The target is ribosomal RNA small subunit methyltransferase D from Pseudomonadota.

Target sequence: MKNNLLRIIGGEWRSRQLRFADVPGLRPTPDRVRETLFNWLQLQIPGARCLDLFAGSGALGLEALSRGASEVVMVEKHPAAAKALRDNIALLGAQHAQLVHDDALRFLQRETEGYEVIFLDPPFRKNLLEPVLDTLLAKSLLKPGGMIYLEHESDARIDFSRFNLNIHRETQAGQVKSFLLI

Starting binder: MEEHLKGHSPESKALIYEAMGVAEEIAASRIAKGKESPEIAAIHLQLYFQFLRQKTPEELRAIIRKLKKIAQ

Folding the sequences together gives this model.
Amino acid sequence: MKNNLLRIIGGEWRSRQLRFADVPGLRPTPDRVRETLFNWLQLQIPGARCLDLFAGSGALGLEALSRGASEVVMVEKHPAAAKALRDNIALLGAQHAQLVHDDALRFLQRETEGYEVIFLDPPFRKNLLEPVLDTLLAKSLLKPGGMIYLEHESDARIDFSRFNLNIHRETQAGQVKSFLLI
Amino acid sequence: MEEHLKGHSPESKALIYEAMGVAEEIAASRIAKGKESPEIAAIHLQLYFQFLRQKTPEELRAIIRKLKKIAQ
Repeated sequence: MKNNLLRIIGGEWRSRQLRFADVPGLRPTPDRVRETLFNWLQLQIPGARCLDLFAGSGALGLEALSRGASEVVMVEKHPAAAKALRDNIALLGAQHAQLVHDDALRFLQRETEGYEVIFLDPPFRKNLLEPVLDTLLAKSLLKPGGMIYLEHESDARIDFSRFNLNIHRETQAGQVKSFLLI
Repeated sequence: MEEHLKGHSPESKALIYEAMGVAEEIAASRIAKGKESPEIAAIHLQLYFQFLRQKTPEELRAIIRKLKKIAQ
């Protein structure tokens, strides 16, 4: 029997386990990758307004909130994933989590307030990252001093300088490359 | 730098400097543990200063409490 459990690694909800929806292609960022990412973001998360644009299970957004983010906006378009995420927000009593049940690009078109940390973990092979990066740049949605976390498949090619972004950190685990952009 | 804060109240300046002090302690610990190079830490601290400049005193007090937990 399949067990869809997400573990919160650090912060207020450390070691909590949450069920996430059984949706094709929905897999939380692995524990080791999340641990590395949040070690990189140790200073940037406390007090930050964060965006989890492809929230899925909420692995990134809920971890950020657990580690002291002041607010996390989580965008998820799939109804079952959004419902499971909403239930987990309620279970945690996560007062500063906002779930937006919507398409990522549609959400960005109407958003006017910036973020200090943005997580971009879209479904692979859908060519979603460059339109998202274009929109983030055009609307200045990354605040001064902000950072973008981004995952893509290892054989993808993105020139981040086209979006006025530089690679600050990068790592690879299997077929996934992960970047912290500034 | 002090020039970047000239439009800030004395209260905000004091809180920003306090937060930066704790952030520098955290960065020094990470460097000592081999978790971060001094060059990368410096970039993080510059970005962190830009982040702090945008915060209200109430937000800065909350941030300082969270940073002190990380530093201990």

Every structure and binding outcome here comes from computation, not from experiment.

How does a mutant changing binder arginine 30 to glutamine and histidine 44 to leucine fare against the parent sequence, here the starting binder? Arg30 sits near the like-charged target Arg169, while His44, in helix 2, touches target Met147 and hydrogen-bonds to His168.

It is predicted to fare far worse. Gln30 meets target Gln42, and Leu44 touches target His168 without the hydrogen bond. That loss may matter, though either substitution could be responsible.

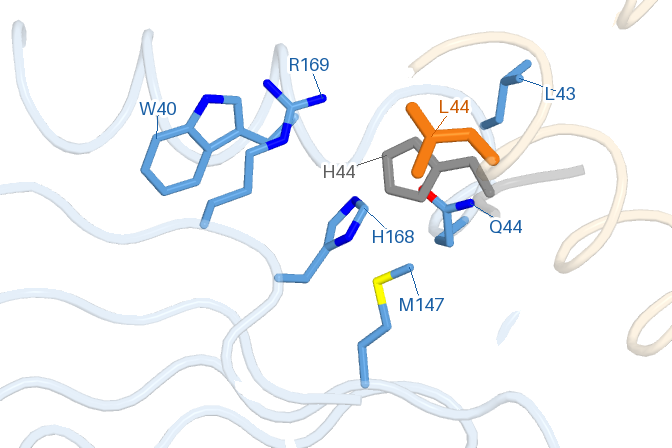
Histidine 44 to leucine near target Met147 and His168, with the old side chain gray, the new orange and target residues blue. Only one of the repeated predictions is pictured each time, with dashes for its possible hydrogen bonds; only those that persist from model to model count as bonds in the text.

Does changing binder alanine 23 to isoleucine and glutamine 54 to arginine hurt binding? Ala23, in helix 1, rests on target Leu43, and Gln54, in helix 2, hydrogen-bonds to the backbone of target Pro144.

Yes, predicted binding suffers badly. The mutant cannot be placed reliably on the target, so no contacts explain why.

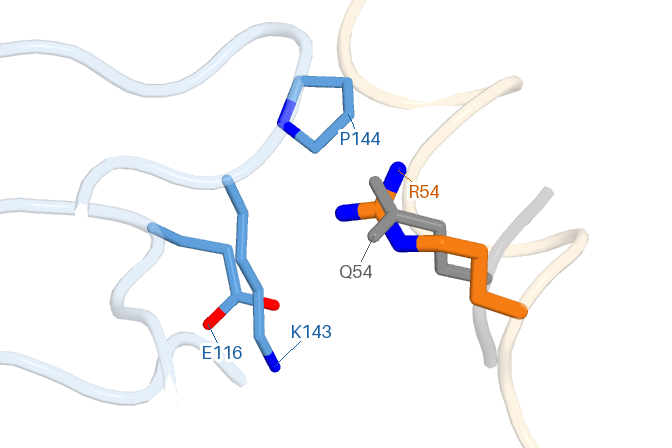
Glutamine 54 to arginine near target Lys143 and Pro144.

Is changing binder glutamate 36 to tryptophan and histidine 44 to leucine an upgrade or a downgrade? Glu36, in a loop, forms a salt bridge with target Arg169, and His44 hydrogen-bonds to target His168.

A predicted downgrade. Trp36 lies against target Leu43, and the Leu44 backbone bonds to target Gln44. Neither hydrophobic side chain replaces the polar link it removes, which may explain the drop.

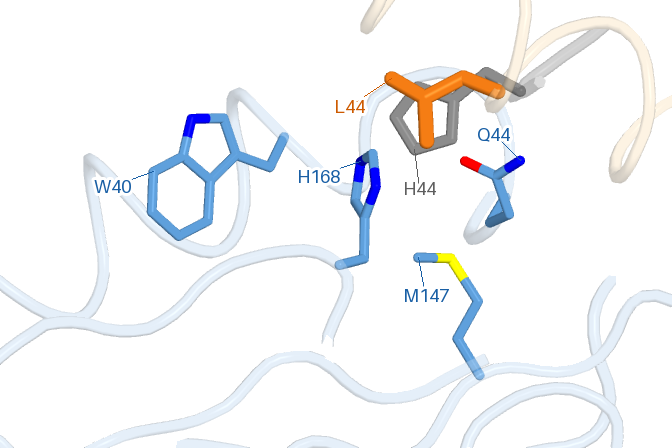
Histidine 44 to leucine near target Gln44 and His168.

Would changing binder phenylalanine 51 to arginine leave binding unaffected? This helix 2 ring lies against target Gly47, Ala48 and Glu116.

No, predicted binding rises, and this mutant becomes the parent sequence. Arg51 still touches target Ala48 and Glu116 and adds hydrogen bonds to Gln44, including its backbone. Binder Leu45 and Tyr48 also gain contacts. A long, positive hydrogen-bond donor probably suits this polar, acidic patch.

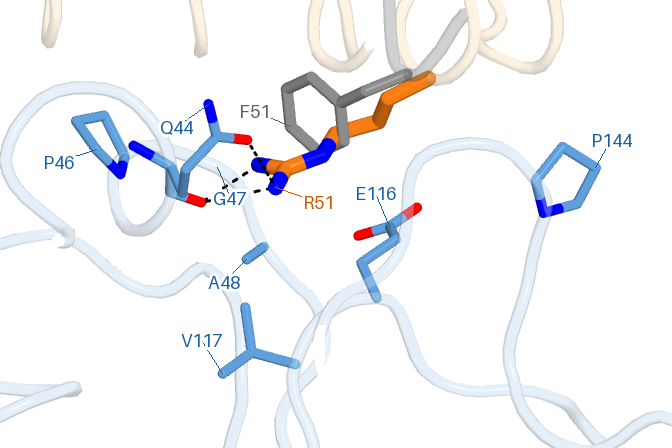
Phenylalanine 51 to arginine near target Gln44, Ala48 and Glu116.

Is a mutant changing binder arginine 30 to lysine and isoleucine 40 to valine likely to gain or lose affinity? Arg30, in helix 1, now hydrogen-bonds to target Asn39 and Gln42, and Ile40, in helix 2, touches target His168.

Likely neither: predicted affinity holds, and the parent sequence stays. Lys30 keeps a bond to the target Asn39 backbone, while Val40 only grazes target His168 and Arg169. The lost contacts appear dispensable.

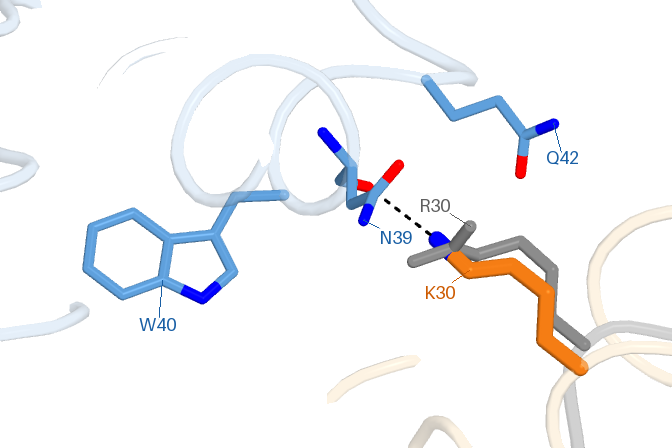
Arginine 30 to lysine near target Asn39 and Gln42.

Does a mutant changing binder arginine 30 to threonine and lysine 66 to histidine retain less affinity? Arg30 bonds to target Asn39 and Gln42, and Lys66, in helix 3, to the backbone of target Gly68.

Yes, it is predicted to retain less. Thr30 hardly reaches target Gln42, and His66 touches target Pro46, Arg67 and Gly68. Both positions lose hydrogen bonds and binder Ala23, Ile43 and His44 lose contacts, so the cause is hard to isolate.

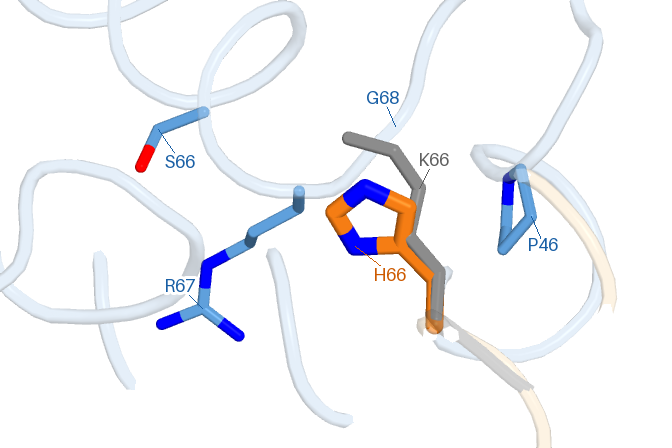
Lysine 66 to histidine near target Pro46, Arg67 and Gly68, with the old binder laid onto the new pose.

How does changing binder leucine 45 to methionine compare with the parent sequence? Leu45, in helix 2, nestles against target Leu43.

It fares worse in the prediction. Met45 only brushes that leucine, and binder Tyr48 loses its contacts with target Gln44 and Pro46. Branched leucine may fit here more snugly than flexible methionine.

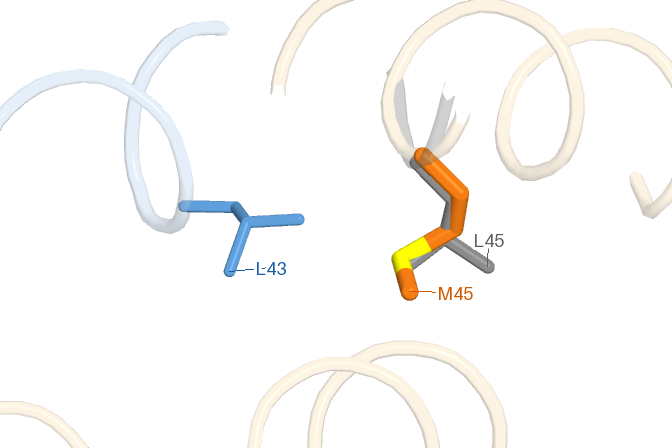
Leucine 45 to methionine beside target Leu43.

Does changing binder lysine 66 to asparagine hurt binding? Lys66 lies against target Gly68 and hydrogen-bonds to its backbone.

Yes, modelled binding suffers greatly. The shorter Asn66 scarcely reaches target Gly68, and binder Ala23, Ile43 and His44 lose contacts. This wider loosening may matter more than the missing lysine bond itself.

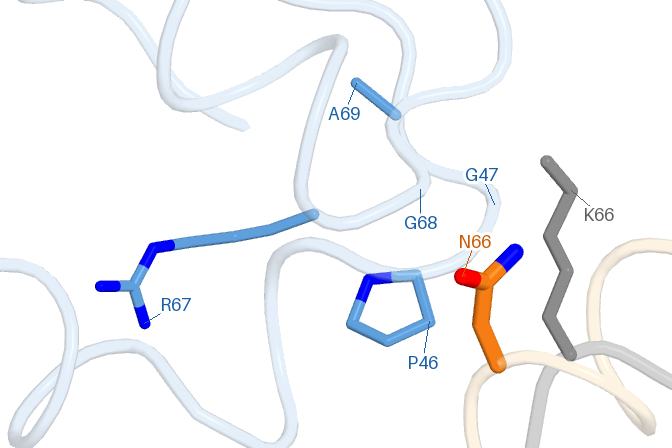
Lysine 66 to asparagine near target Pro46 and Gly68.

Is changing binder isoleucine 43 to tyrosine an upgrade or a downgrade? Ile43, in helix 2, leans on target His168.

A large predicted downgrade. Tyr43 reaches target Ile182 as well as His168, but binder Tyr48 parts from target Gln44, and binder Gln50 from target Gly145. The bulky ring probably pushes the helix out of position.

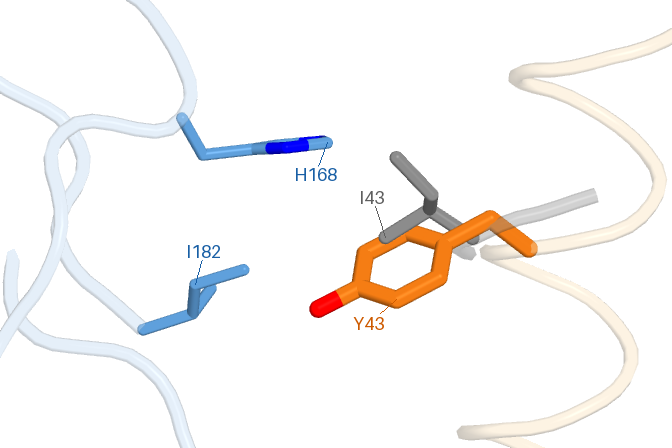
Isoleucine 43 to tyrosine near target His168 and Ile182.

Would changing binder tyrosine 48 to tryptophan leave binding unaffected? Tyr48, in helix 2, touches target Leu43 and Gln44 and hydrogen-bonds to the Pro46 backbone.

No, predicted binding drops. Trp48 keeps only target Leu43, and binder His44 and Leu45 lose contacts, although Ile26 and Arg51 gain some. The larger ring may unsettle its neighbours.

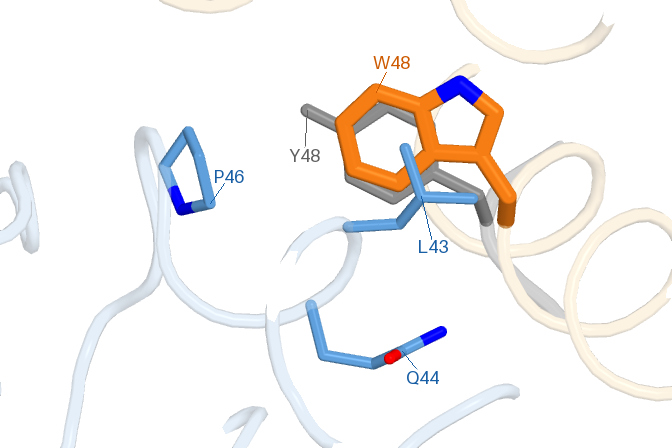
Tyrosine 48 to tryptophan near target Leu43, Gln44 and Pro46.

Is a mutant changing binder lysine 35 to histidine and isoleucine 43 to tryptophan likely to gain or lose affinity? Lys35, in a loop, skims target Asn39, and Ile43 rests on target His168.

It is expected to lose a great deal. The His35 backbone bonds to target Arg169, and Trp43 trades target His168 for Ile182. Binder His44 and Gln50 lose hydrogen bonds. Bulk at position 43 is again the likely culprit, though it is not isolated here.

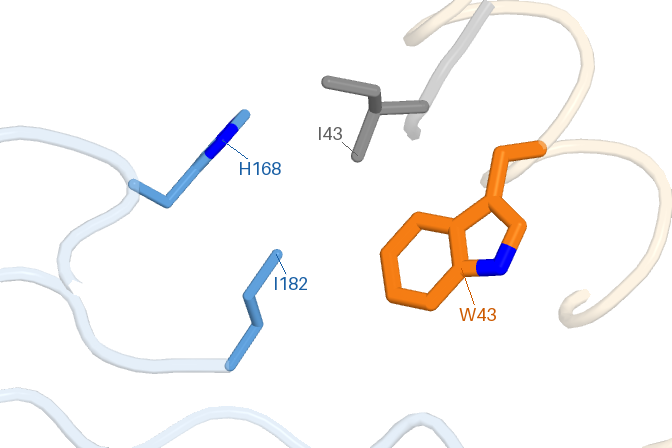
Isoleucine 43 to tryptophan near target His168 and Ile182.

Does a mutant changing binder lysine 55 to asparagine and isoleucine 70 to threonine retain less affinity? Lys55, in a loop, bonds to the target Gly47 backbone and pairs with Glu116. Ile70, in helix 3, touches target Gln42 and Pro46.

Yes, far less, by prediction. Thr70 keeps the same partners, but Asn55 makes no lasting contact, suggesting that losing the lysine's salt bridge and hydrogen bond contributes.

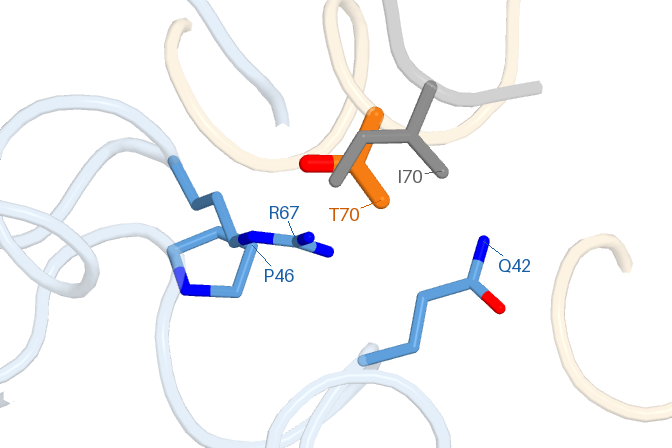
Isoleucine 70 to threonine near target Gln42 and Pro46.

How does a mutant changing binder isoleucine 40 to threonine and glutamine 50 to methionine fare? Both lie in helix 2, where Ile40 touches target His168 and Gln50 bonds to the target Gly145 backbone.

It is predicted to fare better and becomes the parent sequence. Thr40 only grazes target His168 and Arg169, while Met50 lies across target Pro144 and Gly145. The added nonpolar contact may help, but neither substitution can take sole credit.

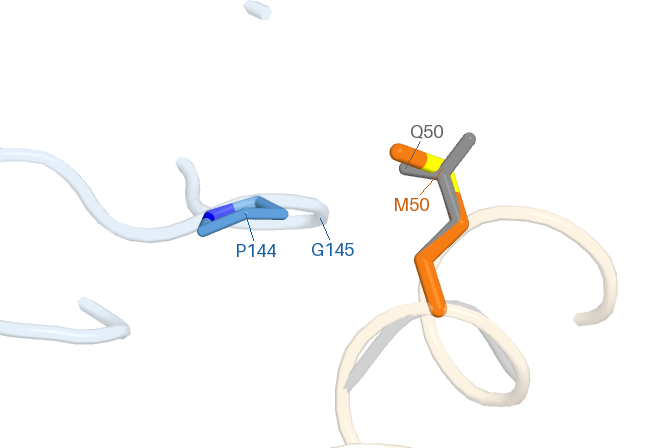
Glutamine 50 to methionine near target Pro144 and Gly145.

Does changing binder histidine 44 to glutamate and tyrosine 48 to alanine hurt binding? His44 bonds to target His168 and, through its backbone, target Gln44. Tyr48 contacts target Leu43, Gln44 and Pro46.

No, the pair is predicted to help, and both substitutions enter the parent sequence. Glu44 keeps those bonds and adds a salt bridge to target Arg169, as does binder Glu36. Ala48 makes little contact, while binder Arg51 gains a bond to the target Leu43 backbone. Better charge matching, reduced bulk or both may be responsible.

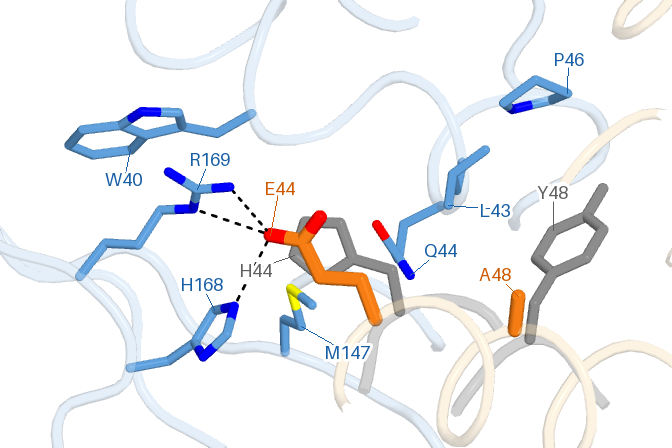
Histidine 44 to glutamate and tyrosine 48 to alanine near target Leu43, Gln44, His168 and Arg169.

Is changing binder glutamate 44 to threonine and methionine 50 to glutamine an upgrade or a downgrade? Glu44 engages target Gln44, His168 and Arg169, and Met50 covers target Pro144 and Gly145.

Neither: it is a predicted sideways move and is not kept. Thr44 loses the salt bridge but retains the hydrogen bonds and touches target Leu43, while Gln50 bonds to target Gly145 again. Gains and losses may cancel.

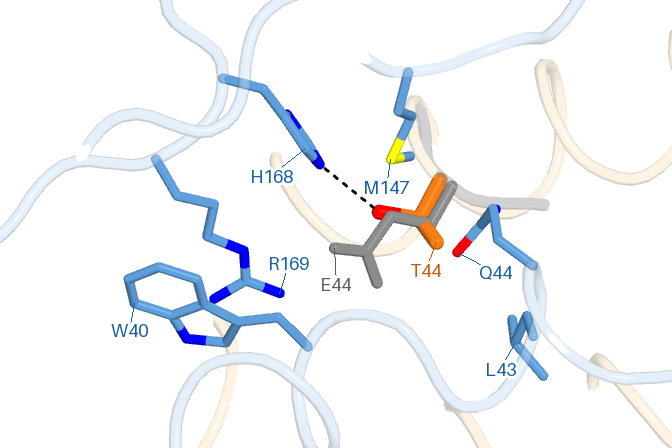
Glutamate 44 to threonine near target Leu43, His168 and Arg169.

Would changing binder methionine 50 to serine and lysine 66 to serine leave binding unaffected? Met50 touches target Pro144 and Gly145, while Lys66 touches target Pro46 and bonds to Gly68.

Yes, predicted binding is essentially unaffected, and the parent sequence stays. Ser50 makes only faint contact, and Ser66 keeps target Pro46. Neither long side chain seems essential in this background, and the contacts do not fully explain the contrast with asparagine at position 66.

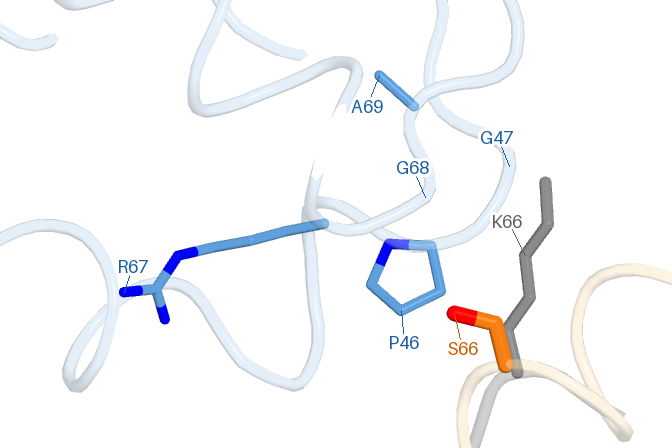
Lysine 66 to serine near target Pro46 and Gly68.

Is a mutant changing binder threonine 40 to isoleucine and methionine 50 to glutamate likely to gain or lose affinity? Thr40 skims target His168 and Arg169, and Met50 rests on target Pro144 and Gly145.

Likely neither: computed affinity holds, and the parent sequence is unchanged. Ile40 settles back on target His168, and Glu50 keeps methionine's partners. Both positions appear tolerant.

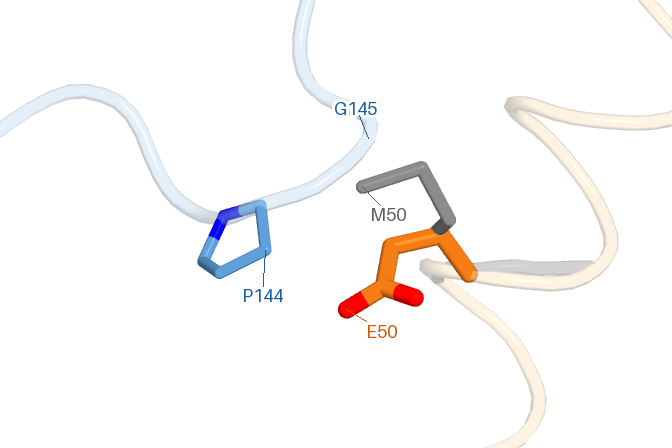
Methionine 50 to glutamate near target Pro144 and Gly145.

Does a mutant changing binder arginine 51 to glutamate retain less affinity? Arg51 bonds to the backbone of target Leu43, Gln44 and Pro46 and forms a salt bridge with Glu116.

Yes, it is predicted to retain far less. Glu51 loses those bonds and sits against target Gly145 and the like-charged Glu116. Repulsion probably compounds the loss of a hydrogen-bond donor.

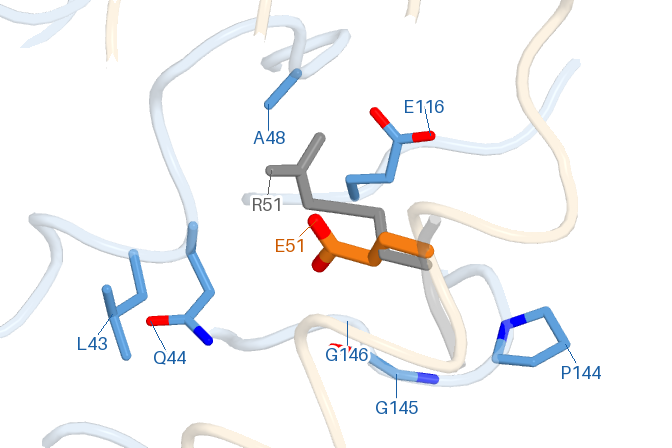
Arginine 51 to glutamate near target Gln44, Glu116 and Gly145.

The best design carries Thr40, Glu44, Ala48, Met50 and Arg51. It is predicted to bind far better than the starting binder, with a confidently modelled interface.

Final binder: MEEHLKGHSPESKALIYEAMGVAEEIAASRIAKGKESPETAAIELQLAFMRLRQKTPEELRAIIRKLKKIAQ

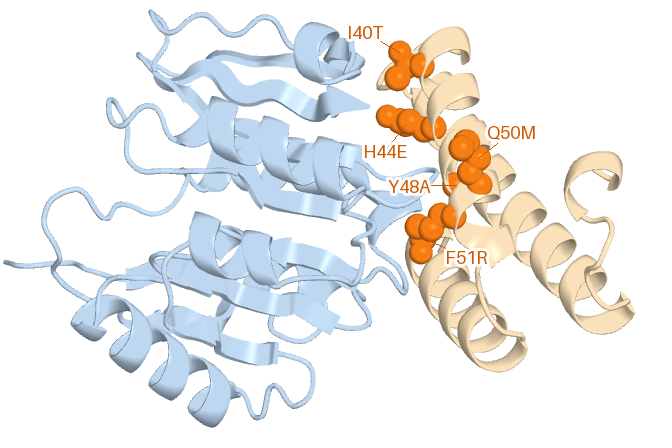
The final complex, with the target pale blue, the binder pale orange and side chains that differ from the start as orange spheres.

The predictions favor an interface carried by binder helix 2 and the following loop. Positive side chains at 51 and 55 pair with target Glu116 and donate hydrogen bonds to nearby target backbone. Position 44 prefers a polar partner for target His168, with glutamate also reaching Arg169. Branched hydrophobic residues suit binder positions 43 and 45, against target His168 and Leu43 respectively. Position 48 can be small, while 40 and 50 accept varied side chains.

The predictions argue against large rings at binder position 43, methionine at 45, tryptophan at 48 and negative charge at 51. Leucine at 44 and asparagine at 55 are suspect, though seen only alongside other substitutions. At 66, lysine is the safest choice, serine is tolerated in one background, and asparagine is best avoided.